The target is a leucine-rich cell surface protein from Clostridium perfringens.

Target sequence: MSNFIDELKIFKDFKYIEKNGKIGIAEYTGTEKYIEIPSYIEEKPVVAVLDISFSSKALTGVKLPDTIISIGSLAFANNNLEDIEFPKNLGFINLKAFENNKLKKVVIPDSVIYIGDSAFQKNSITELTLPHKIEKINVFAFMYNELSEIHIPKNIEKIEVGAFAFNKLVNVSIDNENINIDNLAFSNNKLDIIKVGNRTFNTNATNENFVYKFY

Starting binder sequence: SPQKELIDKILALTKAIDEKDAKATAKLAHEARDAGKAWAKEMKDLKKKEDLRKTSNEILDIILETVKDGKITDAEAIEMIKLAGIIFFAAIT

Co-folded model of the target and the binder:
């Protein structure tokens, strides 16, 4: 018996659903490792890749159409993606969307209003550009990457548990002087200097309770 | 509320799957889809973006914890995650 609201339709190697004149890709059934997701199916825009739709497909590359506004939970989890170009109108990067890939440079467009827990966990990210409209960095979002430095824009009010844990961070710069940093947010790094607003902290030279959150 | 009804149906569905009650599973899957439609309509009418995100995460947390606890199989969890994705898609379209 089907567990879906509607029976899935098929276009080439894509199973999809239509709601209100818009298309969501529910499953990739092909064997190609570099894929281009269509902008339109039946003259309706493809606006989402749904949860797990491309999970564990050994993908090495994907081209997302500009029509995409949502990347579902685990949508690209457990692949071999080395890069990704995000569409300019993307709004949602959901839970674990790119977990366990090989991404190196990640530029998240300012249209993004949500980055889910673990969304980029277990990648190889050395360059990260954060969107300016989000107000928090979620649990484990960038855990297990290769960042050596990070700049946290002023709109970020909270950094959740383990968000930057297990990186190569030496320097951290945080624009919001009232930042709320959860336990272990920066654990397992090589931190030397931490800047918060106009204040500078050395990891060995202060006894302020705030600094302990970087260990 | 439509949100509470949806969460209650997801929880009941995981329990029916764990107990291997095929009749209850089929019934509750249908009821969860119906609750998802009501929730999606409320999200559009009220434009509650934060509640959309919070409910979607809660559903996935339930599914992922249930498979981690061994109460449902990986294949069963995949089907529930697909259902969650369709419910979320209805709310954003």
């Amino acid at each position: 018996m089907s567990n879906f609201i509607d029976e899935l339709k098929i276009f080439k190697d894509f199973k999809y659903i239509e709601k209100n004149g818009k298309i969501g890709i529910a499953e990739y059934t092909g064997t190609e490792k570099y894929i281009e997701i269509p902008s339109y199916i039946e003259e309706k825009p493809v606006v989402a890749v749904l949860d797990i739709s491309f999970s564990s497909k050994a993908l090495t590359g994907v081209k997302l159409p500009d029509t995409i506004i949502s990347i579902g939970s685990l949508a690209f989890a457990n692949n071999n993606l080395e890069d990704i170009e995000f569409p300019k109108n993307l709004g949602f990067i959901n839970l674990k969307a790119f977990e366990n890939n090989k991404l190196k440079k990640v530029v998240i467009p300012d249209s993004v209003i949500y980055i889910g827990d673990s969304a980029f966990q277990k990648n190889s990210i050395t360059e990260l550009t954060l969107p300016h409209k989000i107000e928090k960095i979620n649990v484990f979002a960038f855990m297990y990457n290769e960042l050596s430095e990070i700049h946290i824009p002023k709109n970020i009010e909270k950094i959740e548990v383990g968000a930057f844990a297990f990186n190569k961070l030496v320097n951290v710069s945080i624009d919001n002087e009232n930042i709320n940093i959860d336990n272990l947010a920066f654990s397992n790094n090589k931190l030397d200097i931490i800047k918060v607003g106009n204040r500078t902290f050395n990891t060995n030279a202060t006894n302020e309770n705030f600094v302990y959150k970087f260990y | 509320s439509p949100q509470k009804e949806l969460i209650d149906k997801i929880l009941a569905l995981t329990k029916a799957i764990d107990e291997k009650d095929a009749k209850a599973t089929a019934k509750l899957a249908h009821e969860a889809r119906d609750a998802g439609k009501a929730w999606a309509k409320e999200m559009k009418d009220l434009k509650k973006k934060e509640d959309l995100r919070k409910t979607s995460n809660e559903i996935l947390d339930i599914i992922l914890e249930t498979v981690k606890d061994g109460k449902i199989t990986d294949a069963e969890a995949i089907e529930m995650i697909k259902l969650a994705g369709i419910i979320f898609f209805a709310a954003i379209t």

All structures and binding effects described here are computed predictions that would have to be confirmed by experiment.

## Variant 1: L6F/A84V

Were the binder to take on L6F/A84V, the predicted result would be a loss of binding. In the starting design, which remains the parent, L6 in helix 1 makes no lasting target contact and A84 in helix 4 only grazes target D51. The variant cannot be placed reliably on the target. Either larger side chain might crowd its surroundings, but their effects cannot be separated.

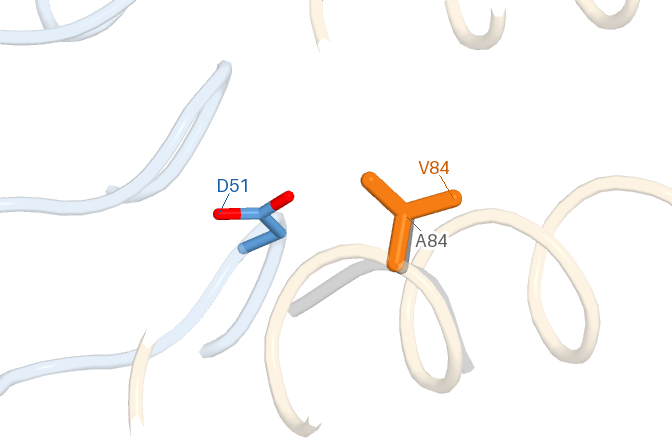
Binder mutation A84V beside target D51, with the old side chain gray, the new one orange and the target residue blue. Only one of the repeated predictions is pictured each time, with dashes for its possible hydrogen bonds; the description keeps to bonds found in a majority of the models.

## Variant 2: I78L/F89L

Variant I78L/F89L, modelled against the target, shows a large loss in affinity. In helix 4 of the parent, I78 rests on target I52, while F89 fills a largely nonpolar pocket formed by target I17, K19, I23, G24, V47, A48 and L50. No dependable binding mode emerges for the variant. Leucine may be too small to replace the aromatic ring, although I78L could contribute.

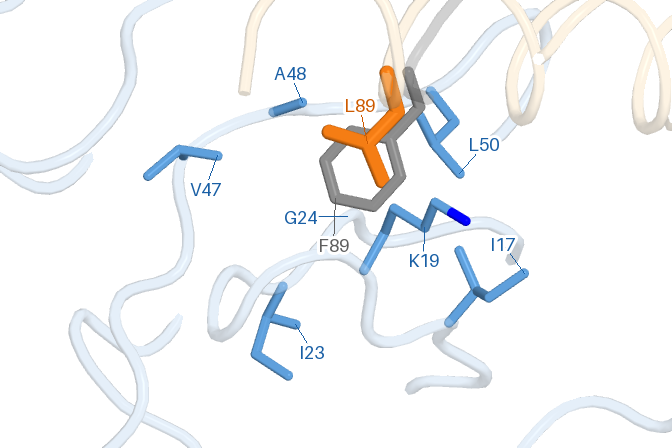
Binder mutation F89L among target I17, K19, I23, G24, V47, A48 and L50.

## Variant 3: R53I/L64I

In mutant R53I/L64I, predicted target binding is enhanced. Both positions lie in helix 3. Where R53 lies against target Y114, I53 engages both F92 and Y114, suggesting that this aromatic patch suits a compact nonpolar side chain. Position 64 only brushes target L95 and K96 before and after. Binder K49 and E76 also gain contacts with target I113 and M1, respectively. The two mutations are carried forward together in the new parent.

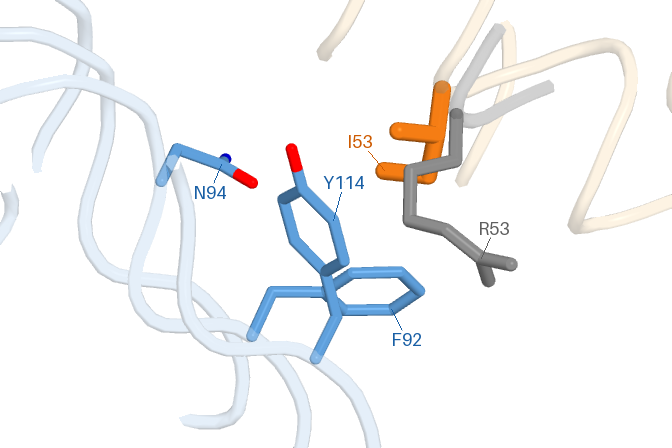
Binder mutation R53I near target F92, N94 and Y114.

## Variant 4: L60M/K82L

Were the parent to acquire L60M/K82L, a large loss of binding would be expected. In helix 3, M60 keeps the contact with target L95 and adds S73. In helix 4, K82 touches target I5 and I52 and forms a salt bridge with E27, whereas L82 retains only I5. Binder L83 also loses target I5. Lysine offers both a hydrocarbon stem and a charged tip, and giving up that combination plausibly accounts for some of the decline.

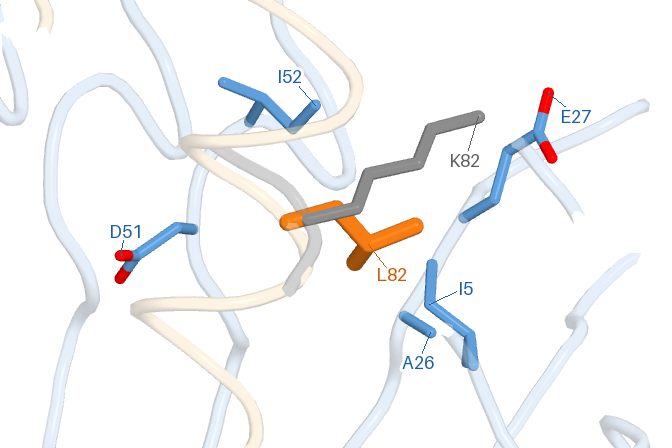
Binder mutation K82L with target I5, A26, E27, D51 and I52.

## Variant 5: G85K/F89E

Variant G85K/F89E, assessed against the target, gives a large loss in predicted affinity. In the parent's helix 4, the G85 backbone hydrogen bonds to target D51 and F89 occupies its pocket. The variant has no credible docked structure. Lysine may obstruct the close approach that glycine allows, and glutamate would bring a charge into nonpolar surroundings.

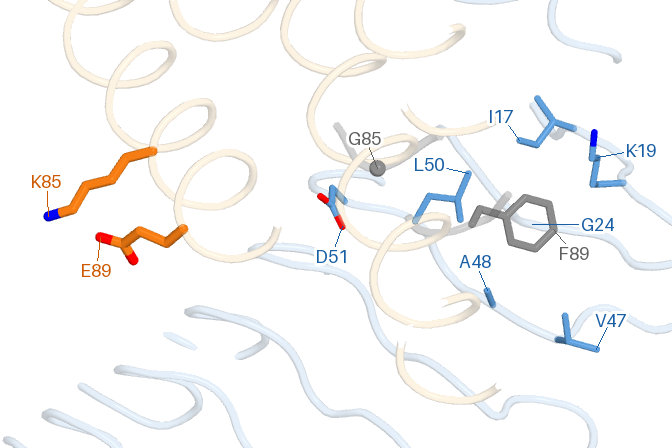
Binder mutations G85K/F89E laid onto the parent's pose, with target I17, K19, G24, V47, A48, L50 and D51.

## Variant 6: A29V/L83R

In mutant A29V/L83R, computed target binding is greatly diminished. Binder A29 in helix 2 and L83 in helix 4 meet target F4 and I5, respectively, both hydrophobic residues of a helix near the target's N terminus. Arginine is probably a poor partner for this surface, and valine may crowd it, but the variant's placement is too uncertain to confirm either idea.

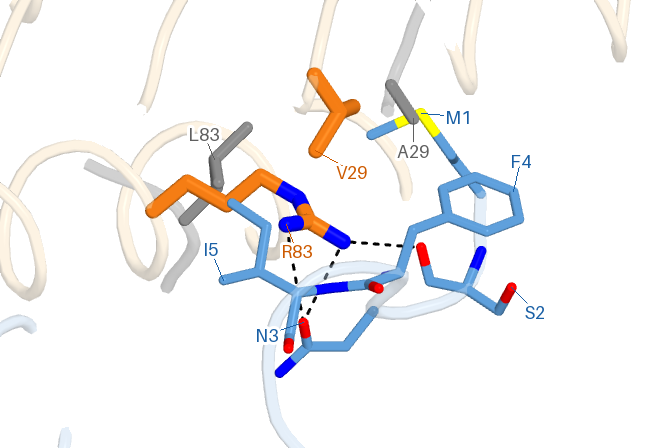
Binder mutations A29V/L83R beside target M1, S2, N3, F4 and I5.

## Variant 7: L13M/I86L

If the binder took on L13M/I86L, the modelled result would be weaker binding. Position 13 in helix 1 still meets target F4, and position 86 in helix 4 still meets I5 and I17. Elsewhere, binder I92 gains target F92, but L83 loses target I5 and T93 loses its backbone hydrogen bond to target N20. A change in side-chain shape may thus disturb neighbors even when the mutated residues keep their partners.

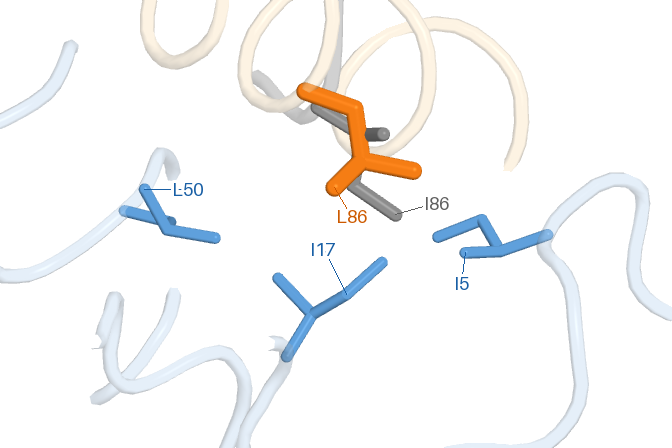
Binder mutation I86L with target I5, I17 and L50.

## Variant 8: L60T/I78F

Variant L60T/I78F, evaluated against the target, shows a predicted loss in affinity. Binder position 60 stays on target L95 and position 78 on target I52, so the contacts alone do not explain the result. One possibility is that the smaller, more polar threonine covers L95 less well.

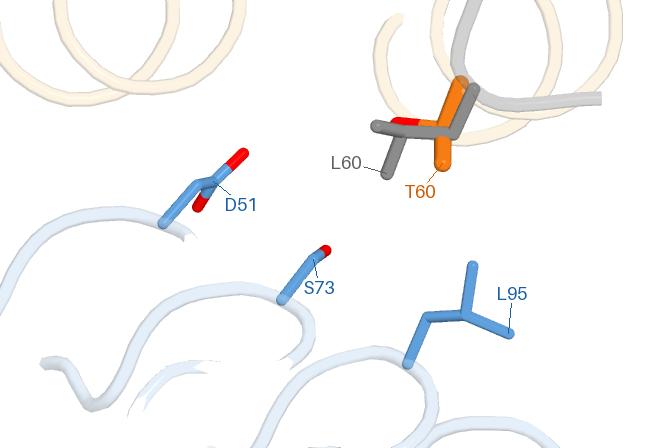
Binder mutation L60T near target D51, S73 and L95.

## Variant 9: A38K/T93I

In mutant A38K/T93I, predicted target binding is greatly enhanced. Position 38 in helix 2 has no persistent target contact as either residue. At the binder's C terminus, I93 gives up the backbone hydrogen bond from T93 to target N20, keeps K22 and adds K19. The hydrocarbon stems of these lysines are reasonable partners for isoleucine.

The binder also shifts on the target. Its I17, T25 and A29 leave target F4, while helix 1 makes new contacts: L11 with target Y114, D18 with target L95, and K15 in a salt bridge with target D117. The gain may owe much to this rearrangement, and neither mutation can be credited alone. Both pass into the new parent.

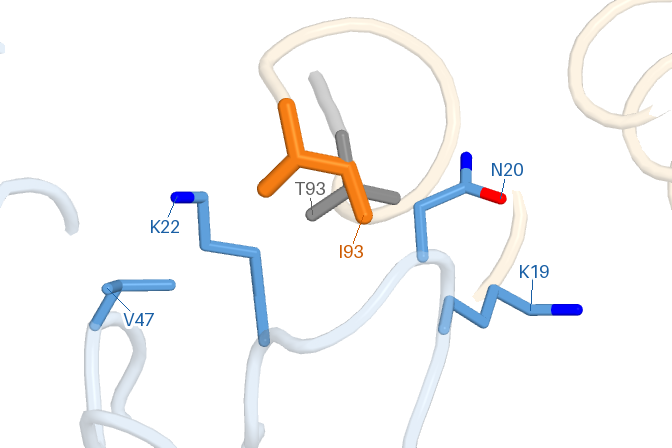
Binder mutation T93I with target K19, N20, K22 and V47.

## Variant 10: T66V/F89E

Were this parent to take on T66V/F89E, the expected result would be a large loss of binding. Position 66 in helix 3 loses a marginal contact with target M1. E89 keeps target A48 and L50 and hydrogen bonds to S70, but lacks the ring's contacts with I17, K19, K22, I23 and G24. The salt bridge from binder D51 to target K19 also disappears. A new hydrogen bond seems poor compensation for an underfilled pocket.

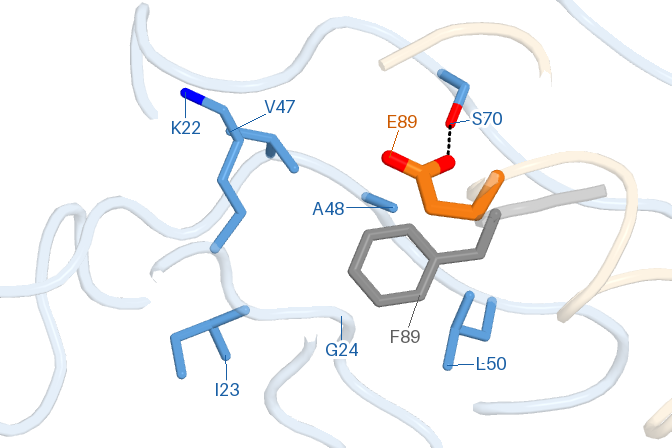
Binder mutation F89E among target K22, I23, G24, V47, A48, L50 and S70.

## Variant 11: F88V/F89V

Variant F88V/F89V, modelled on the target, suffers a large loss in affinity. Binder F88 lies against target F92 and N94, whereas V88 scarcely reaches N94. V89 retains only target A48 and L50 in the pocket. Because valine is also nonpolar, the result suggests that this end of helix 4 needs size and shape as well as hydrophobicity.

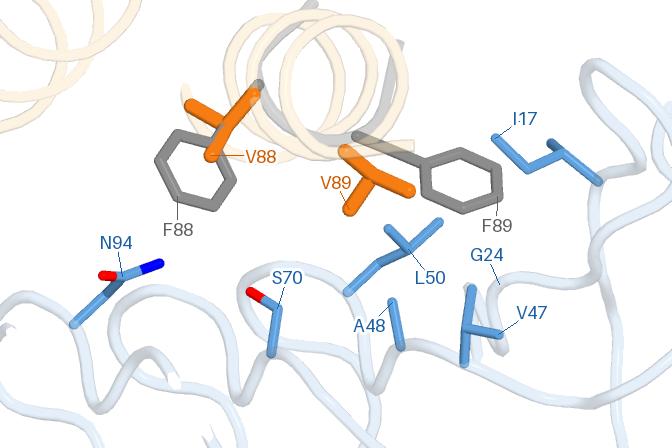
Binder mutations F88V/F89V with target I17, G24, V47, A48, L50, S70 and N94.

## Variant 12: E76Y/I86L

In mutant E76Y/I86L, target binding is predicted to fall sharply. Both helix 4 positions gain contacts: Y76 lies on target M1 and F4, where glutamate only skimmed M1, and L86 adds target I5 to I17. However, the binder shifts, bringing L13, T25 and A29 onto target F4 and breaking the helix 1 contacts with target Y114, D117 and L95. These distant losses appear to outweigh the local gains.

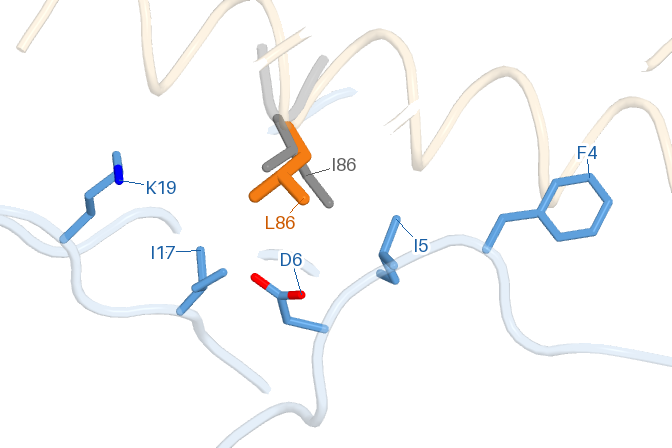
Binder mutation I86L near target F4, I5, D6, I17 and K19.

## Variant 13: I81T/I93T

Were the binder to adopt I81T/I93T, predicted binding would be about the same. In helix 4, T81 keeps target D51 and I52 but loses L74. Restoring T93 exchanges contact with target K19 for a hydrogen bond to N20. Binder G85 also loses its hydrogen bond to target D51, while I86 gains target I5. Isoleucine at 93 therefore seems dispensable in this setting, a caution against assigning it the whole gain of variant 9. The parent is retained.

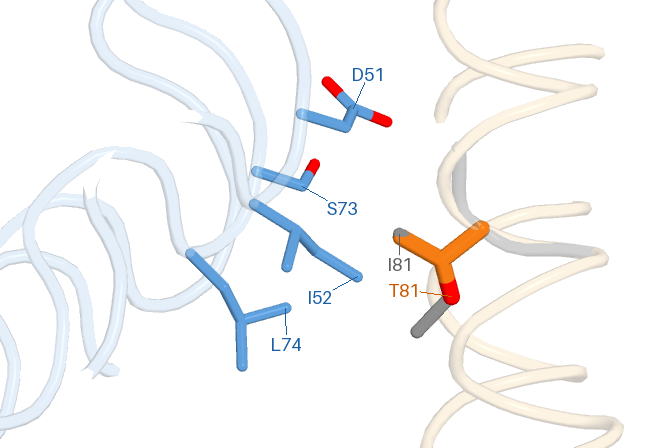
Binder mutation I81T with target D51, I52, S73 and L74.

## Variant 14: E79N/A84Q

Variant E79N/A84Q, assessed against the target, shows a large drop in computed affinity. In helix 4, position 79 moves from target M1 to F4, while Q84, like alanine, hardly meets target D51. The binder again shifts, with A29 returning to target F4 and L11, K15 and D18 losing target Y114, D117 and L95. As in variant 12, disengagement of helix 1 is a likely cost.

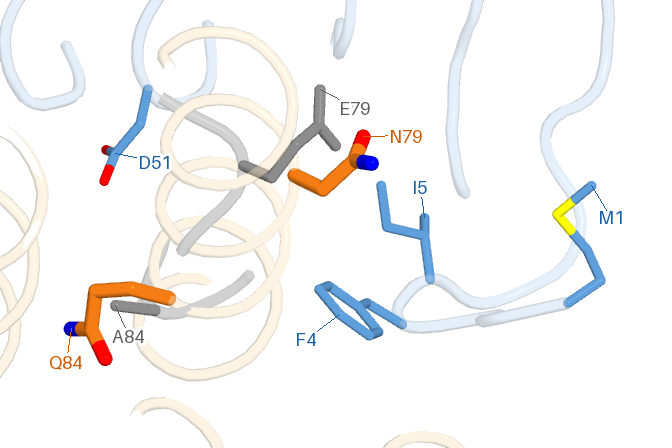
Binder mutations E79N/A84Q beside target M1, F4, I5 and D51.

## Variant 15: K47D/I78K

In mutant K47D/I78K, predicted target binding is essentially preserved. Position 47 in helix 3 only grazes target N20 with either charge. K78 rests on target I52 as isoleucine did, presumably through its hydrocarbon stem, with the charge left in solvent. Binder I62 and L83 lose target S2 and I5 without evident net cost. Neither mutation is carried forward.

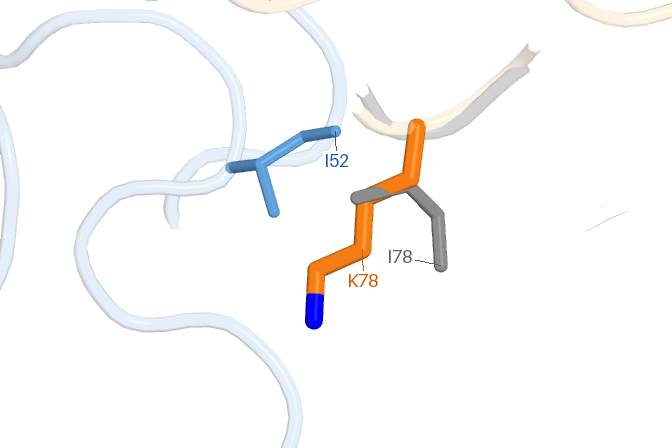
Binder mutation I78K beside target I52.

## Variant 16: L83H/F88V

If the parent took on L83H/F88V, the predicted result would be much weaker binding. Its L83 covers target I5, and its F88 meets target F92 and N94. No trustworthy complex is obtained for the variant. Added polarity at 83 and lost aromatic surface at 88 are both plausible causes, consistent with variants 6 and 11, though neither is tested alone.

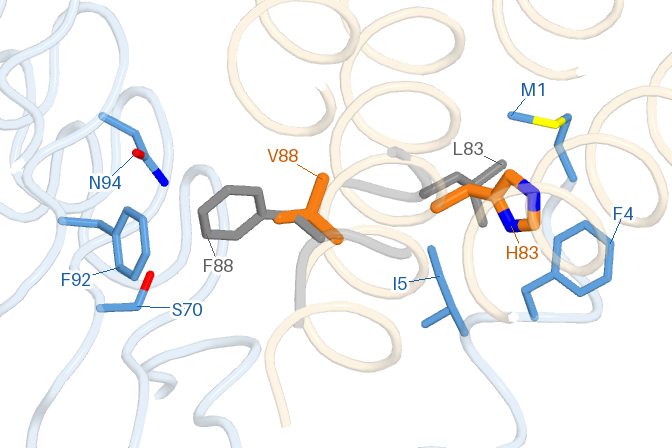
Binder mutations L83H/F88V with target M1, F4, I5, S70, F92 and N94.

## Variant 17: I7V/E76K

Variant I7V/E76K, modelled against the target, shows no appreciable change in affinity. In helix 1, V7 settles against target F92, which I7 only brushed. Position 76 stays at the fringe of target M1, which may explain why its charge can be reversed. Small gains and losses elsewhere seem to balance, and the parent stays.

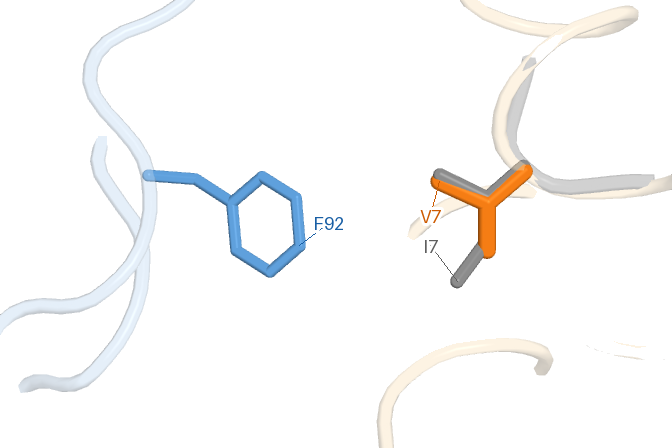
Binder mutation I7V beside target F92.

## Variant 18: L11W/K47L

In mutant L11W/K47L, expected target binding is greatly diminished. Binder L11 lies on target Y114 and K47 lightly touches target N20, but neither replacement holds a target contact. The binder shifts, its I17, T25 and A29 returning to target F4 as K15 loses target D117 and D18 loses target L95 and K96. Tryptophan may be too bulky to let helix 1 seat, although a role for K47L cannot be excluded.

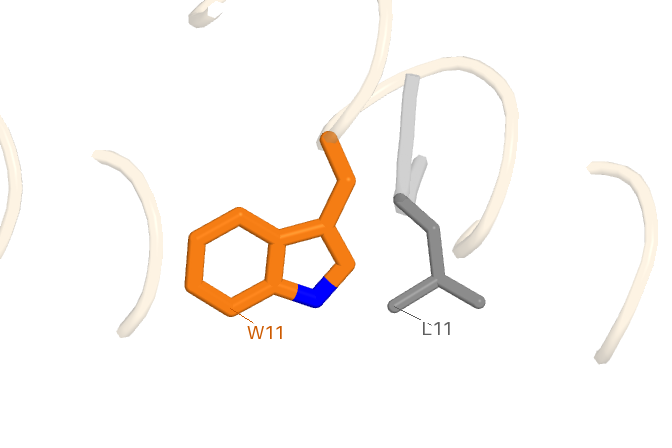
Binder mutation L11W, with the parent laid onto the new pose and no target residue close enough to be drawn.

## The resulting design

The best design by predicted binding is variant 9, which carries A38K/R53I/L64I/T93I. It is computed to bind far better than the starting design, and its interface is modelled with confidence.

Final binder sequence: SPQKELIDKILALTKAIDEKDAKATAKLAHEARDAGKKWAKEMKDLKKKEDLIKTSNEILDIIIETVKDGKITDAEAIEMIKLAGIIFFAAII

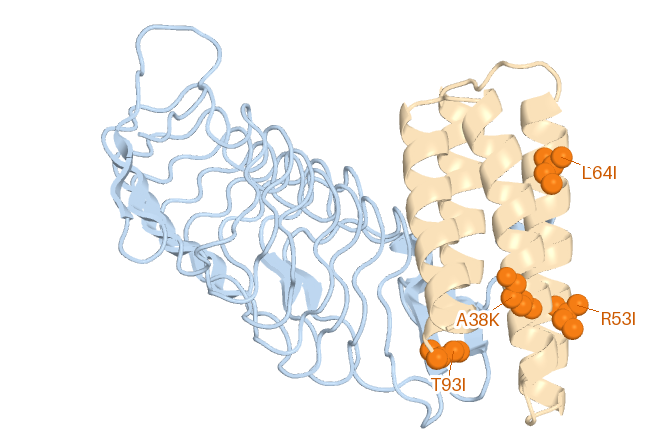
The final complex, with the target pale blue, the binder pale orange and the side chains that differ from the start shown as orange spheres.

## What the target asks of a binder

The predictions favor an interface built on helix 4, although paired mutations make each positional preference an inference. The strongest case is for a large aromatic residue at 89, filling the pocket around target I17, A48 and L50. Every variant with leucine, valine or glutamate there fares far worse. Also favored are F88 against target F92 and N94, nonpolar L83 on target I5, isoleucine over leucine at 86, lysine at 82 beside target I52, and probably glycine at 85 next to target D51.

Helix 1 supplies a second contact surface, with a medium-sized nonpolar L11 on target Y114, positive K15 opposite target D117 and negative D18 opposite target K96. The pairs I53/I64 and K38/I93 are worth keeping, though of these only I93 has a clear target contact in the final complex. Binder positions 7, 47, 76, 78, 81 and 93 tolerate at least some substitutions.

The predictions argue against shrinking the aromatic anchors, placing charged or polar groups at 83 or 89, and accepting extra contact with target F4 when it comes at the expense of the helix 1 contacts with target L95, Y114 and D117.